User: A tryptophan sits in a loop beside an exposed strand on my target, an archaeal thioredoxin domain-containing protein. What does an 87-residue minibinder need at this site?

Target: MSEIVELDRERFEEMITRCDKMIIVEFYSNSCRNCMSMEPVYSSLSSEMSDKAVFCRVNAELHQEISMLYGIWSVPTFKFFCRRKPIGEIVGAVNKTILRNTIVDFAQWRDNCVRGATPISYDMTGFA

Starting binder: MRRLRIKKYSKGMKKAEREIVRYFKEVNGALLIYMFPNGRVVIDVIDEEQAEKVLEILRKYLKEVEVSYIKEPGYFSPSEFERLDRQ

Modelled complex:
């Protein structure tokens, strides 16, 4: 059974606001070959690492408003959030080991992202 | 893999981003991007040829880009994280 949560705009905003865990969002499209290759990798890790993060995905073609807001210029893109704050991303397809190790890195930051909202606002997109 | 450290997110970084995005639309590659609250950015590039191109683009618009080599992503040490977050 897949543990990956499909998000629309409302579910996306609710998830990044309410969830105590780190959130991973894969931006994908149904015509994306690299996204298809990532599907078994992401599904496997969603089961293996459910204690470290909530695994989500957004169809970037159907939800272009989210894609524009968060600067998604390529699929697949995996965005990492802690309490509404984007803390990093992976752009492109990567193997399972790289994705797992990156999730471990970002999970370490979970305690540090609680240091609160910075009074300095900077662009949530690393790349637009 | 090559790790690229940008001390402060700036207007130059935005210009570099556009060119990096254009480059990666032409190649099948991947980037790992870490964003810190103090404005620091760390970019890991898996393919060394692509890393050289990314570094070239970054240095076109930014004066300070630190380079190091890592075997694989994962395992930011507590001291590395603190150094990146504070400075």
């Amino acid at each position: 059974m897949s543990e990956i949560v499909e998000l629309d705009r409302e579910r996306f905003e609710e998830m990044i606001t309410r969830c105590d865990k780190m959130i991973i969002v894969e931006f994908y499209s149904n015509s994306c070959r690299n996204c298809m290759s990532m599907e078994p990798v992401y599904s496997s890790l969603s089961s293996e690492m459910s204690d470290k993060a909530v695994f989500c995905r957004v169809n970037a073609e159907l939800h272009q408003e989210i894609s524009m807001l968060y600067g998604i210029w390529s699929v697949p893109t995996f965005k990492f959030f802690c309490r509404r704050k984007p803390i990093g991303e992976i752009v492109g397809a990567v193997n399972k080991t790289i994705l797992r190790n990156t999730i471990v890195d970002f999970a370490q930051w979970r305690d540090n992202c609680v240091r609160g909202a910075t009074p300095i606002s900077y662009d949530m997109t690393g790349f637009a | 893999m090559r790790r690229l450290r940008i001390k402060k997110y700036s207007k130059g970084m935005k210009k570099a981003e556009r060119e990096i995005v254009r480059y990666f639309k032409e190649v099948n590659g991947a980037l790992l991007i870490y964003m810190f609250p103090n404005g620091r950015v760390v970019i890991d590039v898996i393919d060394e040829e692509q890393a050289e191109k990314v570094l070239e683009i970054l240095r076109k618009y930014l004066k300070e880009v630190e380079v190091s080599y890592i075997k694989e992503p994962g395992y930011f040490s507590p001291s590395e994280f603190e150094r990146l977050d504070r400075q």

Advisor: All structures and binding effects here are computed, with none measured. Binder L31, I33 and M35, on strand 2, form backbone hydrogen bonds with target V91, E89 and I87. The binder's first helix meets the tryptophan, target W73, while binder Y34 lies against target F106 and W109. Each trial makes substitutions in the template, the best binder so far.

User: Can Y34R with M35F be regarded as beneficial for engaging the target?

Advisor: No, the pair is predicted to be inconsequential, so the template stays. Arginine trades packing on target W109 for a salt bridge with D105, while phenylalanine adds target G88 and E89. The pose shifts, and gains may offset losses.

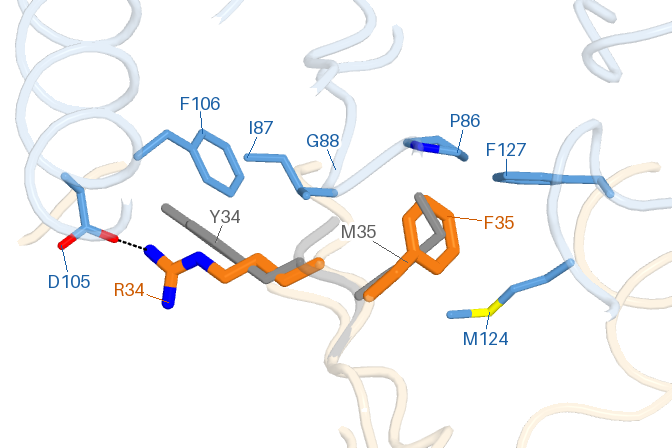
Y34R and M35F near target I87, D105 and F106, with old side chains gray, new ones orange and target residues blue. Each close-up shows one of several predicted models, with close polar atoms joined by dashes; the text counts only contacts that most of the models share.

User: Does the E17D, Y34L, D85S variant gain or lose affinity?

Advisor: It loses much of its predicted affinity. No reliable pose emerges to explain why, although shortening E17 and Y34 may weaken their packing on target F127, F106 and W109.

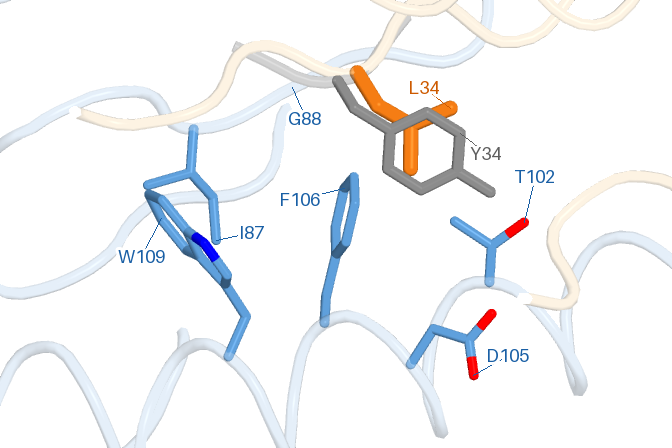
Y34L near target D105, F106 and W109.

User: What is the expected affinity change for V21Y, Y34I and G74K?

Advisor: A large decrease is expected, again without a dependable pose. Tyrosine might crowd target W73, isoleucine removes an aromatic ring, and lysine replaces a loop glycine whose backbone bonds to target D105.

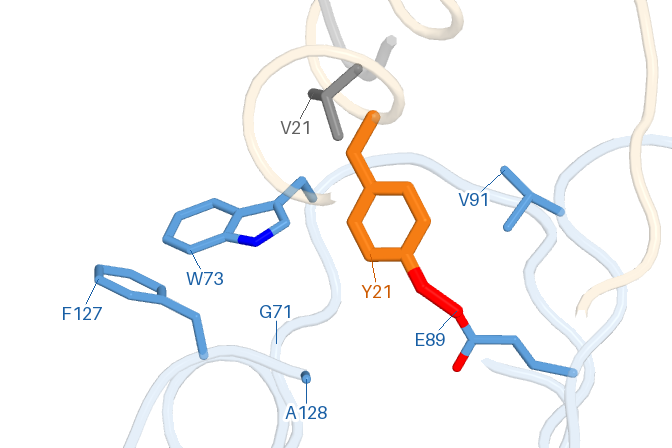
V21Y near target W73 and V91.

User: Are E17R, V21I and F81Y expected to enhance or reduce affinity?

Advisor: They are expected to enhance it, and this becomes the template. In helix 1, R17 forms a salt bridge with target E89 and a hydrogen bond to the G71 backbone, despite nearby positive K79. The larger I21 spans target W73 and V91. The pose shifts, and position 81 in helix 3 leaves target W109. Charge pairing plausibly helps, but no substitution is tested alone.

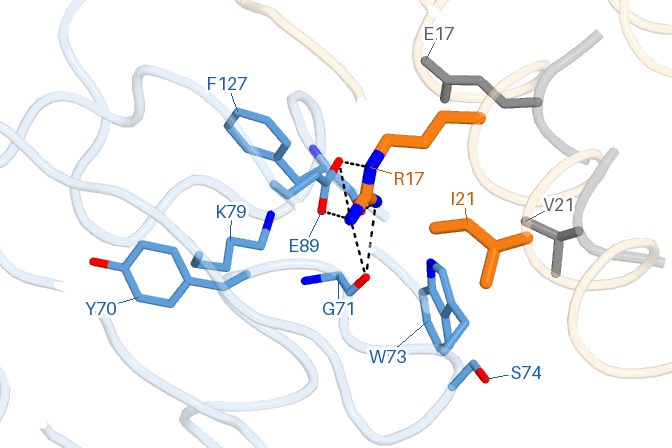
E17R and V21I near target G71, W73, K79 and E89.

User: Are K14A, I21T and L31F beneficial?

Advisor: No, they are predicted to be detrimental. The smaller, polar T21 keeps target W73 but loses V91, a possible cause. F31 preserves the strand contacts, and K14 only grazes the target in the template.

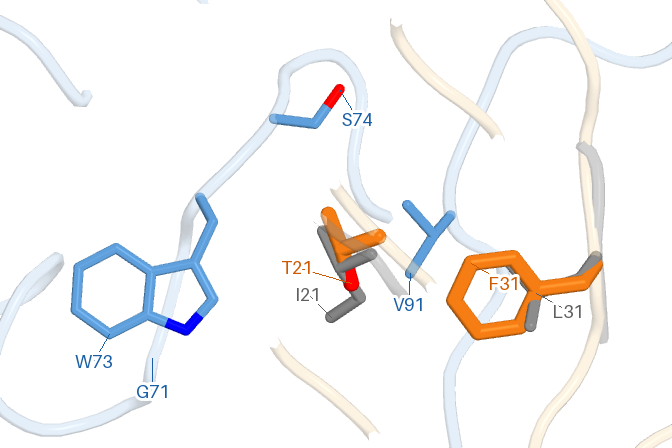
I21T and L31F near target W73 and V91.

User: Tell me whether R17K, G29K and M35V gain or lose affinity.

Advisor: They lose heavily in the prediction. K17 keeps the salt bridge but exchanges its bond to target G71 for bonds to G126 and F127. V35 packs only against target I87, whereas methionine also covers P86, G88 and F127. Beside the new K29, binder N28 loses its hydrogen bond to target N34.

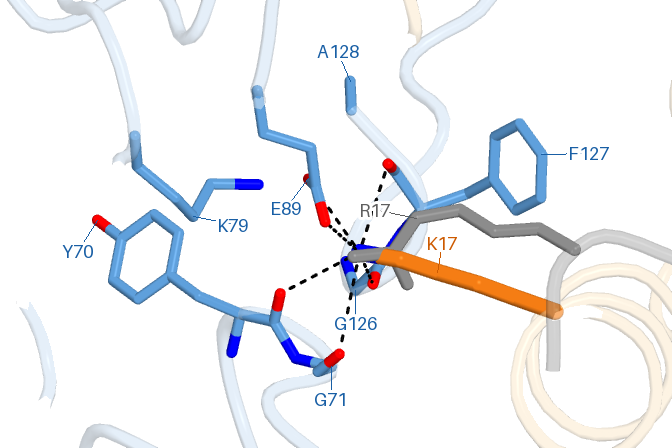
R17K near target G71, E89 and F127.

User: What change is expected from M35F with Y75K?

Advisor: An increase in predicted affinity, and both are carried forward. F35 lies along target P86 through E89, reaches M124 and adds a backbone bond to R110. Loop residue K75 settles against target N101. A broad ring seems to suit this strand, though M35F brings no net gain in its earlier pairing with Y34R.

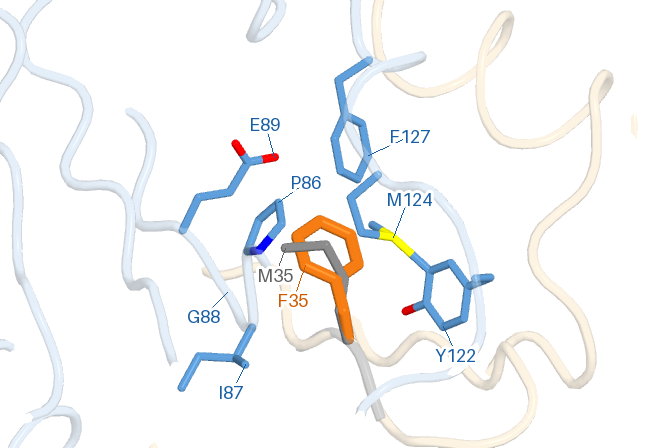
M35F near target P86, G88, E89 and M124.

User: Should L31I, F35M and F76L enhance or reduce affinity?

Advisor: They are expected to reduce it sharply. I31 retains its contacts, but M35 gives up target P86 and E89, and loop residue L76 loses the backbone bond to target D105. Either loss could matter.

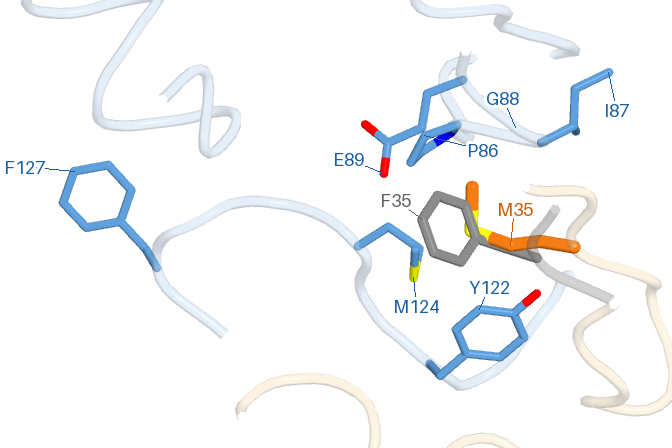
F35M near target P86, E89 and Y122.

User: Can I33P, F36T and R86Y be considered beneficial?

Advisor: No, they are predicted to be highly detrimental, with no trustworthy pose. Proline lacks the amide hydrogen used in strand pairing, so it may disrupt the bond to target E89. Binder F36 and R86 have little target contact to lose.

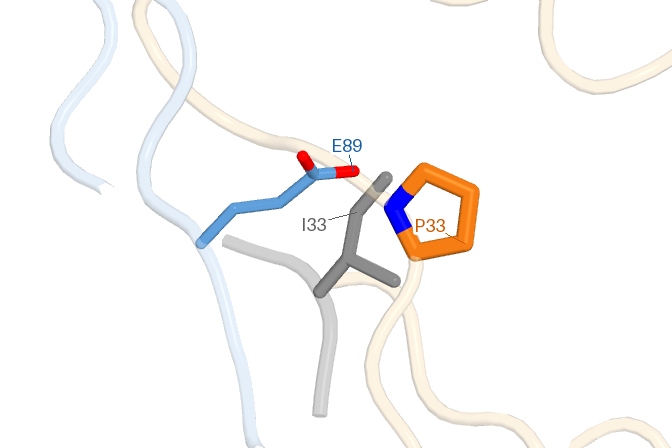
I33P, overlaid on the template's pose, beside target E89.

User: Does the P73F, F76M, P78K variant gain or lose affinity?

Advisor: It gains predicted affinity and becomes the template. In the loop, F73 keeps target I98, while M76 retains the backbone bond to target D105 and adds packing on W109. K78 largely withdraws from that tryptophan as binder Y34 regains it. Flexible methionine may let this patch fit better, though the credit belongs to the set.

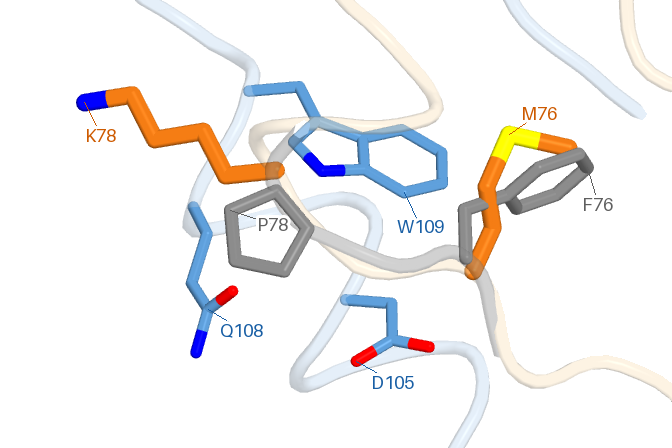
F76M and P78K near target D105, Q108 and W109.

User: What is the expected change for Y34N with F73Y?

Advisor: A decrease in computed affinity. Y73 still meets target I98, but binder positions 34 and 76 both lose target W109. Short, polar asparagine probably cannot bridge two aromatic rings as tyrosine does.

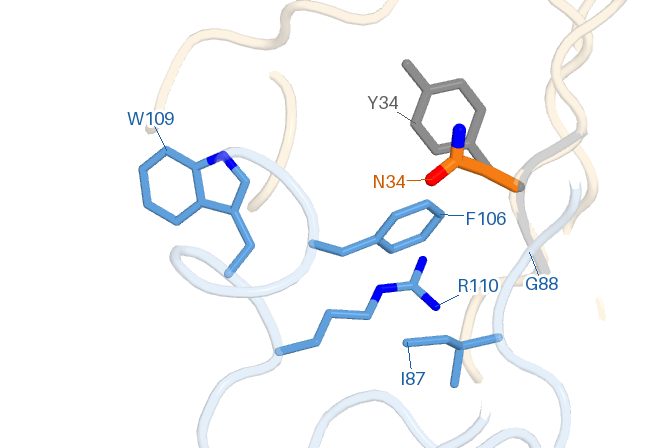
Y34N near target F106 and W109.

User: Is G29N with F36N affinity-enhancing or affinity-reducing?

Advisor: It is expected to be strongly reducing. Neither position has much target contact, yet the pose shifts, separating binder L32 from target T102 and F106, and binder F73 from target I98. The cause may be indirect, through the glycine turn or the binder's own packing.

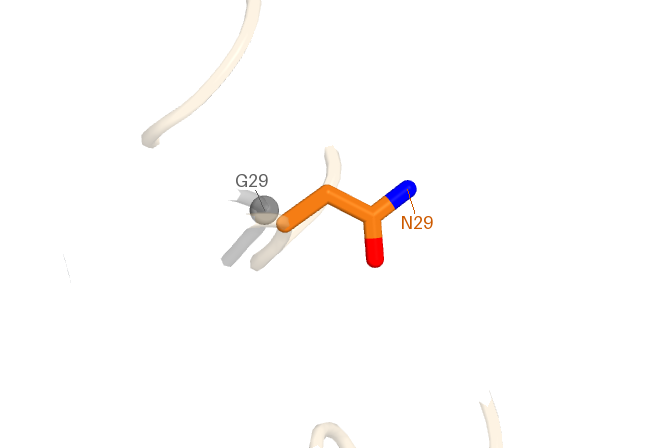
G29N, with no target residue close enough to draw.

User: Do I21V, F35P and Y81L benefit engagement?

Advisor: No, they are modelled as very detrimental. P35 loses the backbone bond to target I87 and the packing along that strand, consistent with proline interrupting the pairing. The smaller V21 and L81 also lose target V91 and N112, respectively.

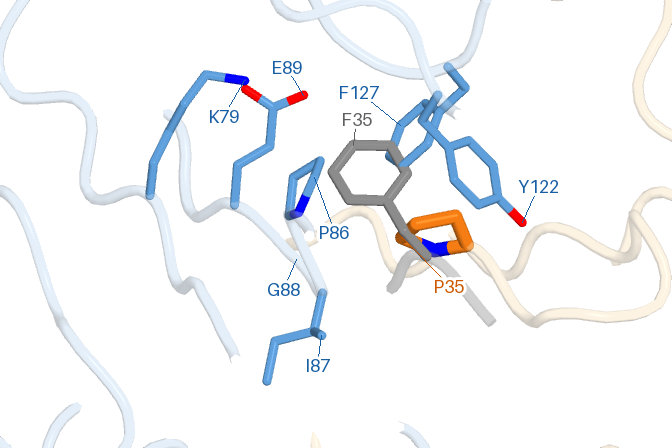
F35P near target I87, G88 and Y122.

User: Tell me whether S10A, L32P and I33V gain or lose affinity.

Advisor: They lose a great deal of predicted affinity. P32 leaves target T102 and F106 for I98, and neighboring binder L31 stops packing against target V91. V33 keeps its backbone bond and A10 makes no lasting contact, so proline distorting the strand is the likeliest explanation.

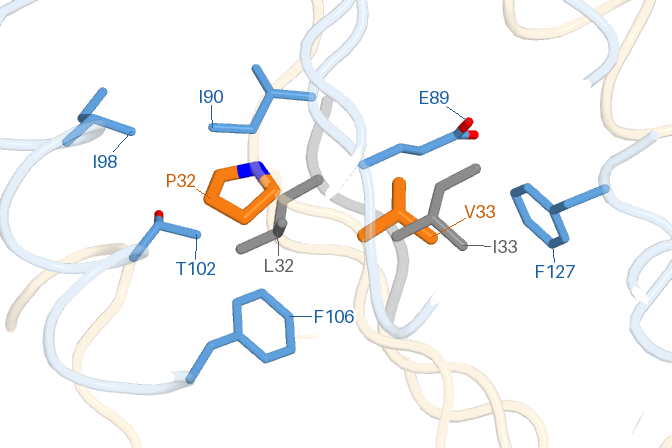
L32P and I33V near target E89, I90, T102 and F106.

User: What affinity change is expected for I21V, N38T and M76H?

Advisor: A large predicted decrease. H76 loses both the bond to target D105 and the packing on W109, and binder Y34 loses that tryptophan too. V21 keeps both partners this time and loop residue T38 has none, which points toward position 76 without isolating it.

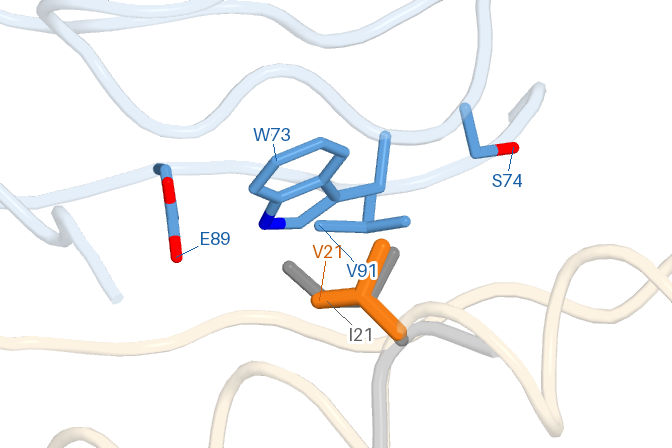
I21V near target W73 and V91.

User: Are R17K, R18W and F35S expected to be enhancing or reducing?

Advisor: They are expected to be reducing. W18 rests on target W73 as arginine does, but K17 again loses target G71. S35 keeps its backbone bond while packing only against target I87, suggesting that strand pairing benefits from a larger side chain above it.

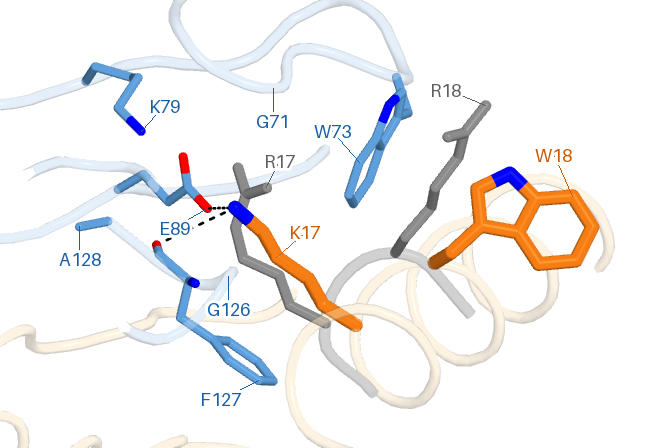
R17K and R18W near target G71, W73 and E89.

User: Which design is best overall?

Advisor: The template carrying E17R, V21I, M35F, P73F, Y75K, F76M, P78K and F81Y. Its predicted binding is far better than the starting binder's, and its interface is modelled with confidence.

Final binder: MRRLRIKKYSKGMKKARREIIRYFKEVNGALLIYFFPNGRVVIDVIDEEQAEKVLEILRKYLKEVEVSYIKEFGKMSKSEYERLDRQ

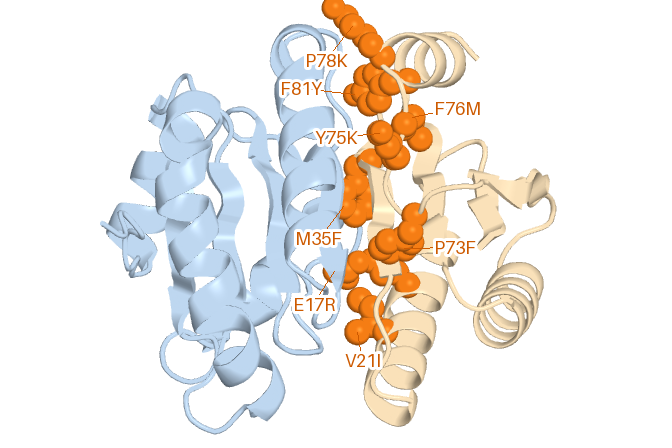
The final complex, with the target pale blue, the binder pale orange and side chains that differ from the start as orange spheres.

User: What does this target want from a binder?

Advisor: The predictions favor a strand whose positions 31, 33 and 35 pair with target V91, E89 and I87. Along it, they favor leucine at 32 against target I90, T102 and F106, tyrosine at 34 across target F106 and W109, and phenylalanine at 35 covering the target strand.

On one flank, they favor arginine at 17, reaching both target E89 and G71, and isoleucine at 21 against target W73 and V91. On the other, they favor a loop that covers target I98, with methionine at 76 touching target W109 while its backbone bonds to D105.

Because substitutions come in groups, these preferences are inferences. The predictions argue against proline in the pairing strand, small side chains at 34 or 35, threonine at 21, leucine or histidine at 76, and replacing the turn's glycine at 29.